# Substitutions in a minibinder against CysO-cysteine peptidase

Target, CysO-cysteine peptidase: MTEAIQIPRKIANQLLHNAQLAPEQEVCGLVGAISGVPTRCYPITNIAELPEQRFLLDPAQQIAAFSTMRGHGESLFAIYHSHPHAPALPSATDLELAAYPDALYLIISLDTKGILEMRGFYLHGHSSREVSLVLSEA

Starting binder: SKKEKREKFVEKMAEAFIKLLKKNNRKVSFEQVEEVAEKEAKKAGLKDLDEDDIKDEAKVLIYIKAQAKDGEEIRLAIKRLLSYLQ

The predicted pose of the binder on its target:
Amino acid sequence: MTEAIQIPRKIANQLLHNAQLAPEQEVCGLVGAISGVPTRCYPITNIAELPEQRFLLDPAQQIAAFSTMRGHGESLFAIYHSHPHAPALPSATDLELAAYPDALYLIISLDTKGILEMRGFYLHGHSSREVSLVLSEA
Amino acid sequence: SKKEKREKFVEKMAEAFIKLLKKNNRKVSFEQVEEVAEKEAKKAGLKDLDEDDIKDEAKVLIYIKAQAKDGEEIRLAIKRLLSYLQ
């Protein structure tokens, strides 16, 4: 049985804000957690050739983020990215490769007529499972 | 220097990944990428690499394989990784 995933309101607000700062591009990054509770956003430069359509996390910044997480006692909680012009659903590429199989995929859609939408998915093998996100006070 | 050895290692991995992607029509498994990374690290004699660093680098290289559109994006991503290693 999959229960709702609690996201501290400050973390959710940071993720939505990061997406709004670059509304014509896919923003992306990582989220670290301590004991399963999200604690820190790690925004990462999208170095994809066509960043309005795809994302590719800067590898140097990924390495730096993993090192910082380790120094804070965090583990990878989620990978996030935004869709300027698509719904908050995993792309075919996300389903094809589960490079972070234990991480939550947080997808933010800006294509919501002025209301931002964030949805969460676990990717396992060749399938996805959506989980409910609930904001919490942290 | 050891940083120069790591730069050569990353460059050789980029070439190997590009070839692997082309040969397999981009159907490359997580295990294949890790094997390439481990083999290239051993060939380069990178004995002072921390185990955590190797694991992080392998995760990033696997991610690049999945998300990069073509060999040029792979080369760019590897270049940016090299900058961090310096």
């Amino acid at each position: 049985m999959t229960e709702a995933i609690q996201i501290p309101r400050k973390i959710a607000n940071q993720l939505l804000h990061n997406a709004q700062l670059a509304p014509e591009q896919e923003v992306c990054g990582l989220v670290g957690a301590i004991s399963g509770v999200p604690t820190r956003c790690y925004p990462i430069t999208n170095i994809a050739e066509l960043p309005e359509q795809r994302f590719l996390l800067d590898p140097a910044q990924q390495i730096a983020a993993f090192s910082t997480m380790r120094g804070h006692g965090e583990s990878l909680f989620a990978i996030y990215h935004s869709h300027p012009h698509a719904p908050a659903l995993p792309s075919a590429t996300d389903l094809e490769l589960a490079a972070y199989p234990d991480a939550l995929y947080l997808i933010i859609s800006l294509d919501t007529k002025g209301i931002l939408e964030m949805r969460g998915f676990y990717l396992h093998g060749h399938s996805s499972r959506e989980v409910s996100l609930v904001l919490s006070e942290a | 220097s050891k940083k120069e050895k790591r730069e050569k290692f990353v460059e050789k991995m980029a070439e190997a990944f590009i070839k692997l992607l082309k040969k397999n029509n981009r159907k490359v498994s997580f295990e294949q990428v890790e094997e390439v990374a481990e083999k290239e690290a051993k060939k380069a004699g990178l004995k002072d690499l921390d185990e955590d660093d190797i694991k992080d680098e392998a995760k990033v290289l696997i991610y690049i394989k999945a998300q990069a559109k073509d060999g040029e994006e792979i080369r760019l991503a590897i270049k940016r990784l090299l900058s961090y290693l310096q």

All structures and binding changes described here are computed predictions, not measurements.

## E73D and R80Y

In binder helix 4, Glu73 contacts target Glu49 and Leu56 and forms a salt bridge with Arg54. Binder Arg80 rests against target Ile47 and pairs with Asp58. Are E73D and R80Y together likely to make the binder stickier?

No, likely far less sticky. The variant has no reliable bound arrangement, and neither substitution can be blamed individually.

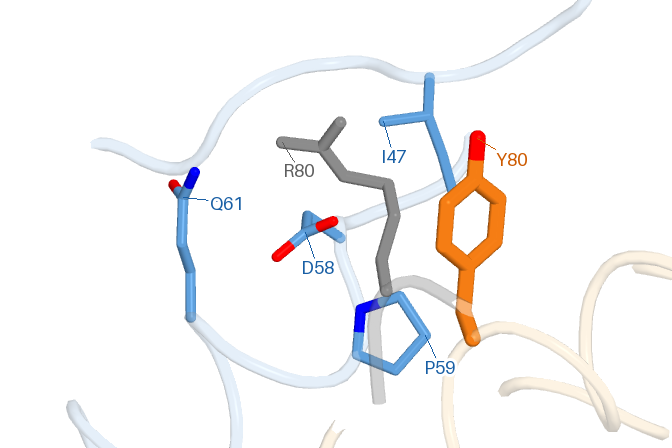
R80Y near target Ile47, Asp58 and Pro59, with the old side chain gray, the new one orange and target residues blue. Each close-up shows one of several predicted models, with close polar atoms joined by dashes; the description keeps to bonds found in a majority of the models.

## Q67W

Gln67, in binder helix 3, lies against target Leu56 and hydrogen-bonds through its backbone to target Arg54. Is the Q67W variant a stronger or weaker binder than the incumbent, the best design so far?

A much weaker one, by prediction. No dependable complex emerges, perhaps because tryptophan is too bulky here.

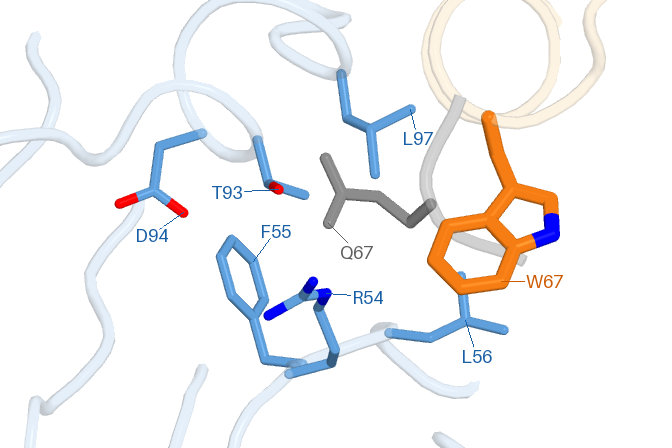
Q67W beside target Arg54, Phe55, Leu56 and Leu97.

## G71D and L81I

In binder helix 4, Gly71 has no lasting target contact, while Leu81 meets target Pro59 and Ile63. Does the variant with G71D and L81I gain or lose affinity?

It gains a great deal of predicted affinity and becomes the incumbent. Binder Asp71 also lacks a steady partner, Ile81 packs against target Ile63, and an unfavorable approach between binder Glu73 and target Glu49 disappears. Better fit or reduced repulsion may contribute, but the two substitutions' effects cannot be separated.

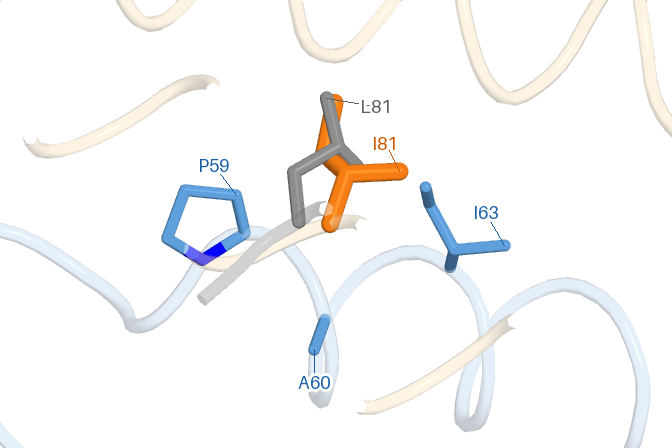
L81I beside target Pro59, Ala60 and Ile63.

## Y84S

Tyr84, in binder helix 4, covers Ala60, Ile63 and Ala64 on a target helix. Does Y84S make this a better binder?

No, a far worse one is predicted. Serine only grazes target Ala60. Binder Asp53 now pairs with target Arg70 and binder Ile81 reaches target Pro59, but these apparently cannot replace a broad ring over a nonpolar patch.

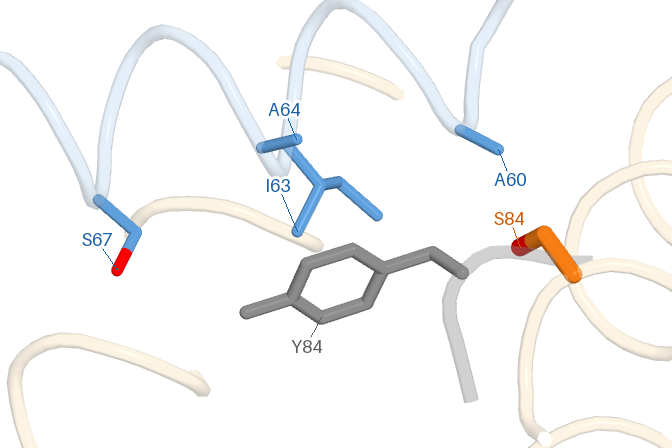
Y84S beside target Ala60, Ile63, Ala64 and Ser67.

## K69I

Lys69, in the binder loop between helices 3 and 4, forms a salt bridge with target Glu49. After K69I, does the binder bind more or less avidly?

Much less avidly, the prediction suggests, and its placement becomes uncertain. A branched, nonpolar side chain may suit this loop and its charged surroundings poorly.

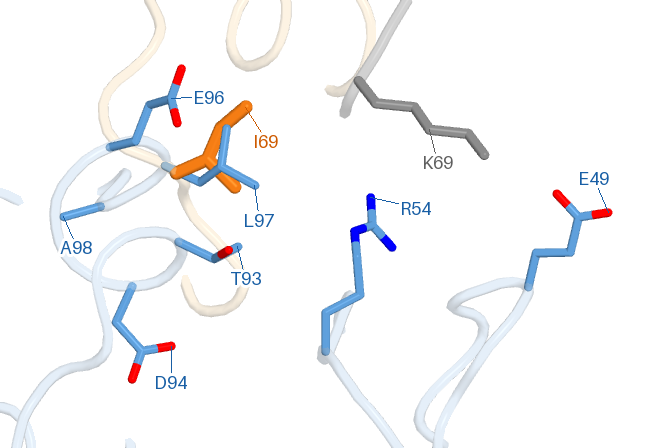
K69I overlaid on the incumbent's pose, near target Glu49, Arg54 and Leu97.

## D56M

Asp56, in binder helix 3, sits against target Phe66 and pairs with Arg70. How does D56M change binding?

It sharply erodes predicted binding. With no trustworthy complex to inspect the cause is unclear, though methionine may be too long for the site.

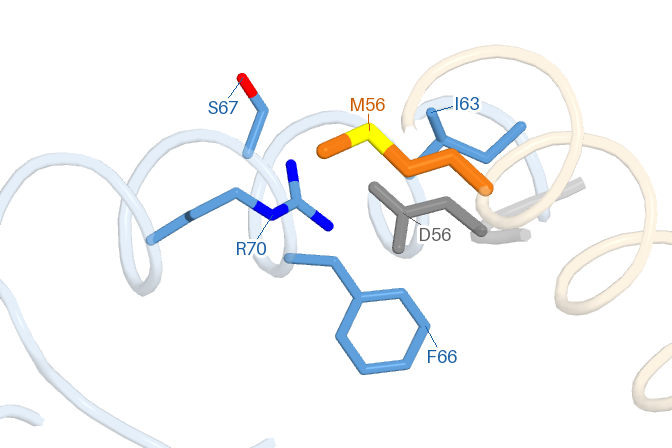
D56M overlaid on the incumbent's pose, near target Ile63, Phe66 and Arg70.

## D52E and R80K

Asp52, in binder helix 3, forms a salt bridge with target Arg70. Binder Arg80 pairs with target Asp58 and leans on Pro59. Are D52E and R80K likely to make the binder stickier?

No, likely far less sticky. Glu52 still touches target Arg70 and Lys80 meets target Ile47, but both salt bridges vanish. Binder Glu73 also loses target Arg54, while binder Asp53 picks up target Arg70. Both substitutions preserve charge, so side-chain geometry probably matters at one or both positions.

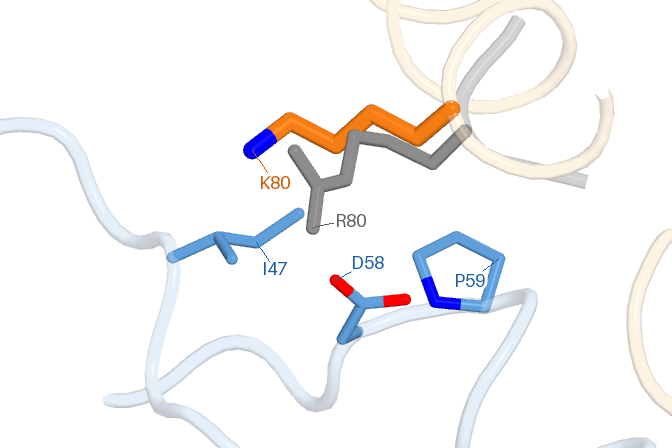
R80K beside target Ile47, Asp58 and Pro59.

## K69E

Binder Lys69 still pairs with target Glu49. Which better describes the K69E variant, stronger or weaker than the incumbent?

Much weaker, as modelled, with no well-defined binding position. An acidic side chain here could be repelled by target Glu49.

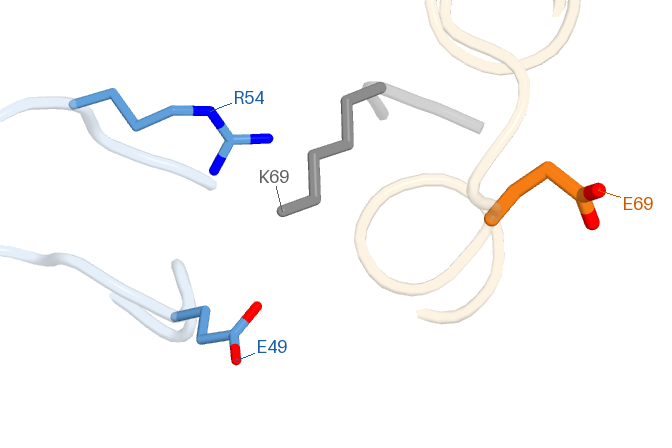
K69E overlaid on the incumbent's pose, near target Glu49 and Arg54.

## R80N

Binder Arg80 reaches target Asp58 and Pro59. Does the R80N variant gain or lose affinity?

It loses predicted affinity heavily, and its contacts cannot be assigned reliably. Asparagine is plausibly too short and polar to cover the surface that arginine reaches.

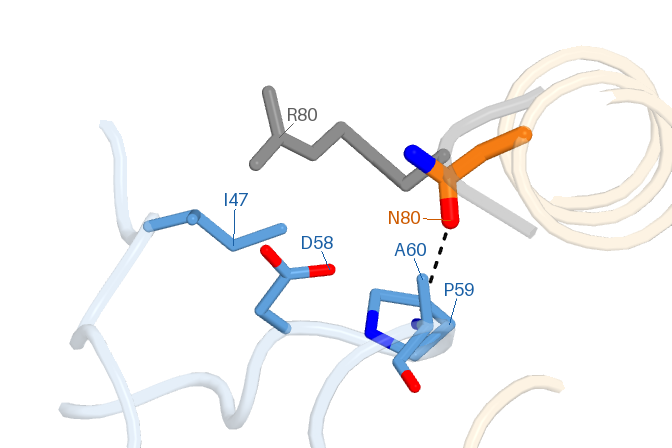
R80N beside target Ile47, Asp58, Pro59 and Ala60.

## E57S

Glu57, in binder helix 3, only brushes target Ile63. Does E57S make this a better binder?

No, it is predicted to make a worse one. Serine keeps the same faint contact, and binder Ala77 and Ile81 settle against target Pro59. These contacts do not explain the decline.

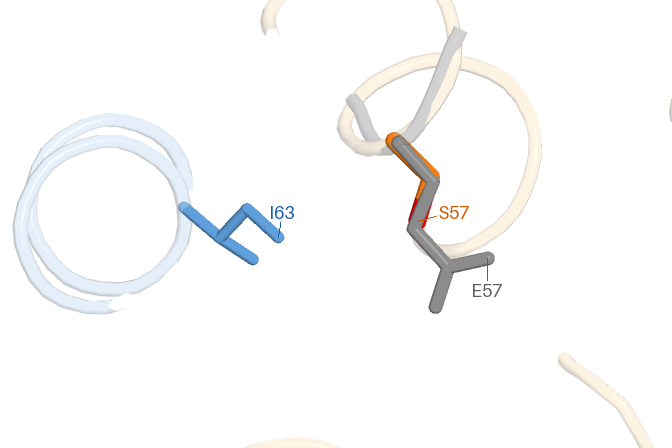
E57S beside target Ile63.

## E57I

Binder Glu57 remains at the fringe of target Ile63. After E57I, does the binder bind more or less avidly?

More avidly, by prediction, and Ile57 is carried forward. Contact with target Ile63 stays marginal, so it offers no clear explanation. Isoleucine may suit a nonpolar neighbor better than either glutamate or serine does.

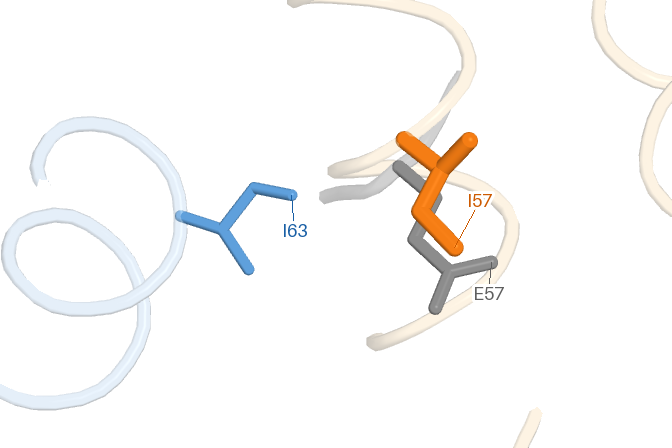
E57I beside target Ile63.

## S83D

Ser83, near the end of binder helix 4, lightly touches target Ala60. What does S83D do to binding?

It greatly erodes computed binding. Aspartate makes no persistent target contact, although binder Ile81 gains one with target Pro59. The contacts reveal little, but negative charge is generally unfavorable near a helix's C-terminus and may be so here.

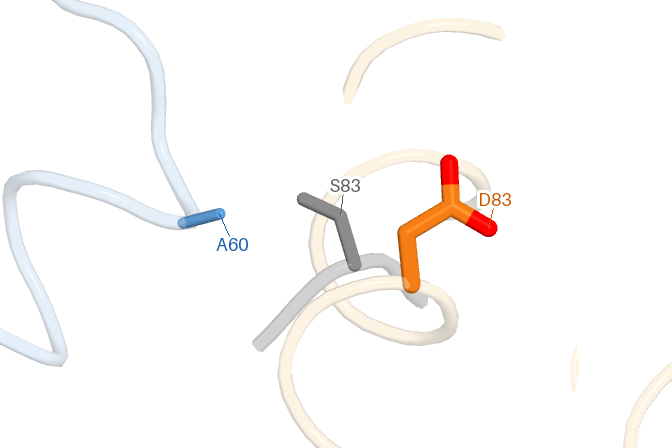
S83D beside target Ala60.

## R80V

Binder Arg80 now spans target Ile47 and Pro59 while pairing with Asp58. Is R80V likely to make the binder stickier?

No, likely much less sticky. Valine has no steady hold on the target, presumably for lack of reach. Binder Lys69 and Glu73 lose their salt bridges, binder Asp53 gains one with target Arg70, and binder Gln67 shifts a hydrogen bond from the backbone of target Phe55 to that of Leu97.

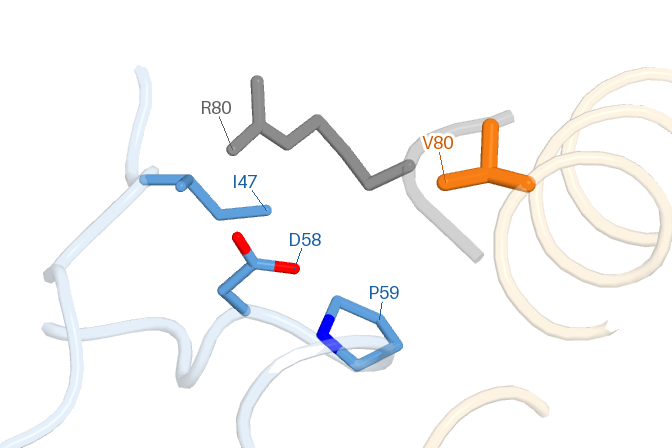
R80V beside target Ile47, Asp58 and Pro59.

## A77L

Ala77, in binder helix 4, just skims target Ile47, Leu56 and Pro59. Is the A77L variant a stronger or weaker binder than the incumbent?

A stronger one is predicted, and it becomes the incumbent. Leucine nestles against target Leu56, binder Val60 reaches target Phe66, and binder Gln67 trades the backbone of target Phe55 for that of Leu97. The salt bridges of binder Lys69 and Glu73 are lost, so added nonpolar packing seems to outweigh them. A missing bridge alone therefore may not explain K69I and K69E.

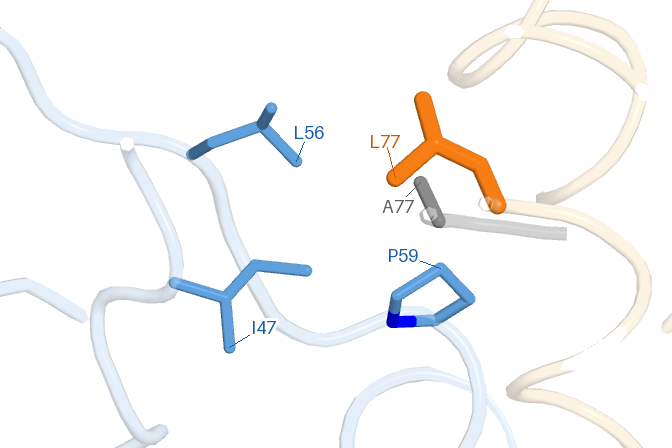
A77L beside target Ile47, Leu56 and Pro59.

## D56V and E73I

Binder Asp56 contacts target Phe66 and pairs with Arg70, while binder Glu73 now only grazes target Leu56. After D56V and E73I, does the binder bind more or less avidly?

Apparently neither: predicted binding is about the same, and the incumbent stays. Val56 gives up the salt bridge but lies against target Ile63 and Phe66, and Ile73 has no stable contact. Binder Asp53, Lys59 and Tyr84 gain contacts with target Arg70, Tyr100 and Ser67, respectively. These gains may offset the loss, though neither substitution is tested alone.

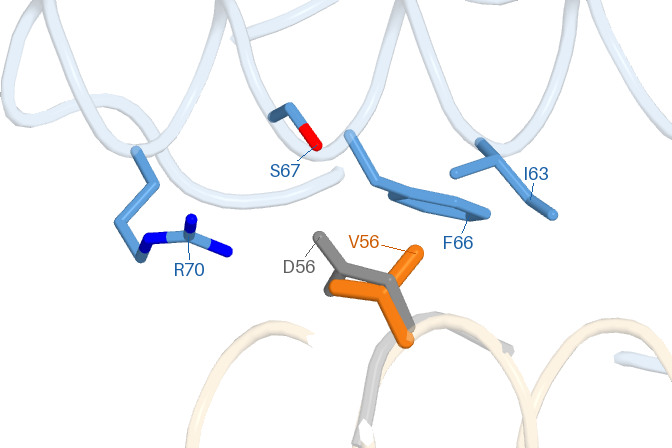
D56V beside target Ile63, Phe66, Ser67 and Arg70.

## R80Y

Binder Arg80 still covers target Ile47 and Pro59 and pairs with Asp58. How does R80Y by itself change binding?

It leaves predicted binding roughly as is, and arginine is retained. Tyrosine covers the same two nonpolar residues without the salt bridge, suggesting that reach and packing count for more than charge. The earlier loss with E73D and R80Y may thus reflect E73D or the different surrounding sequence.

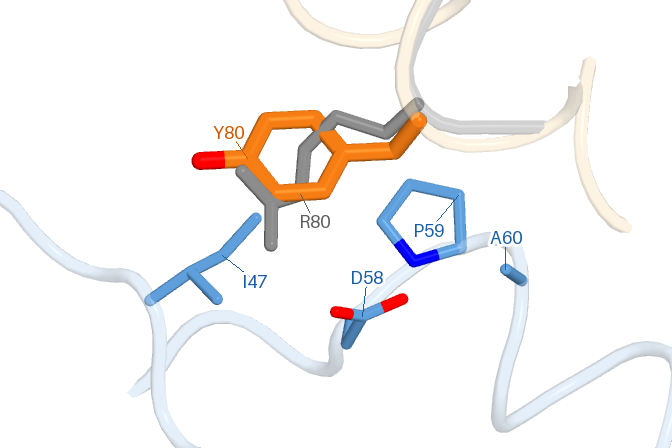
R80Y beside target Ile47, Asp58, Pro59 and Ala60.

## K59A and R80A

Lys59, in binder helix 3, rests on target Phe66, and binder Arg80 engages target Ile47, Asp58 and Pro59. Do K59A and R80A make a stickier binder likely?

No, it is likely less sticky. Ala59 only brushes target Phe66 and Tyr100, and Ala80 keeps just target Pro59. Reduced packing is a plausible cause, though each substitution's share is unknown.

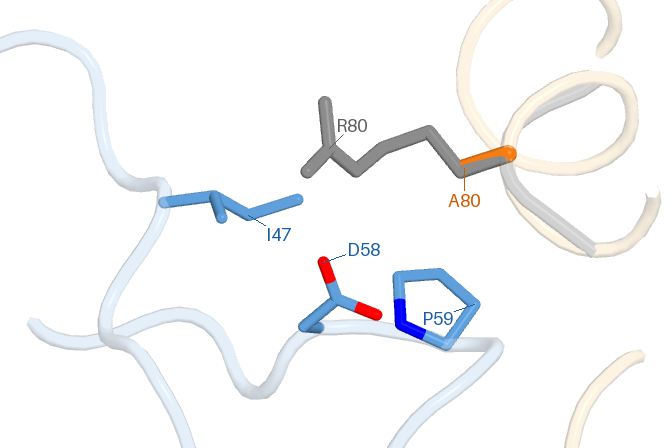
R80A beside target Ile47, Asp58 and Pro59.

## What this target wants from a binder

The best design carries E57I, G71D, A77L and L81I, and is predicted to bind far better than the start.

Its sequence: SKKEKREKFVEKMAEAFIKLLKKNNRKVSFEQVEEVAEKEAKKAGLKDLDEDDIKDIAKVLIYIKAQAKDDEEIRLLIKRILSYLQ

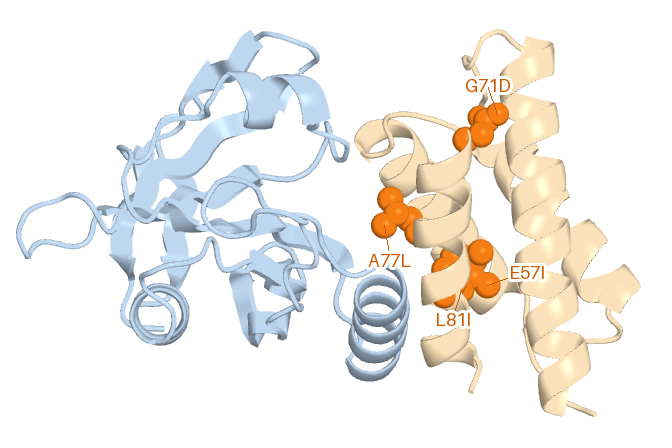
The final complex, with the target pale blue, the binder pale orange and side chains that differ from the start as orange spheres.

The predictions favor broad nonpolar coverage of target Leu56, Pro59, Ile63 and Phe66. Binder helix 3 supplies Val60, Tyr63 and Ile64, none varied here, while Tyr63 and Gln67 hydrogen-bond to the target backbone. On binder helix 4, they favor leucine at 77, a large side chain such as arginine or tyrosine at 80, and tyrosine at 84. Isoleucine at 81 is supported only together with Asp71.

At the edge of the interface, isoleucine is preferred at binder position 57 and lysine at 69. Binder Asp52 and Asp56 complement target Arg70, although valine at 56 is tolerated alongside E73I.

The predictions disfavor short side chains at binder position 80, serine at 57 or 84, methionine at 56, tryptophan at 67, isoleucine or glutamate at 69, and aspartate at 83.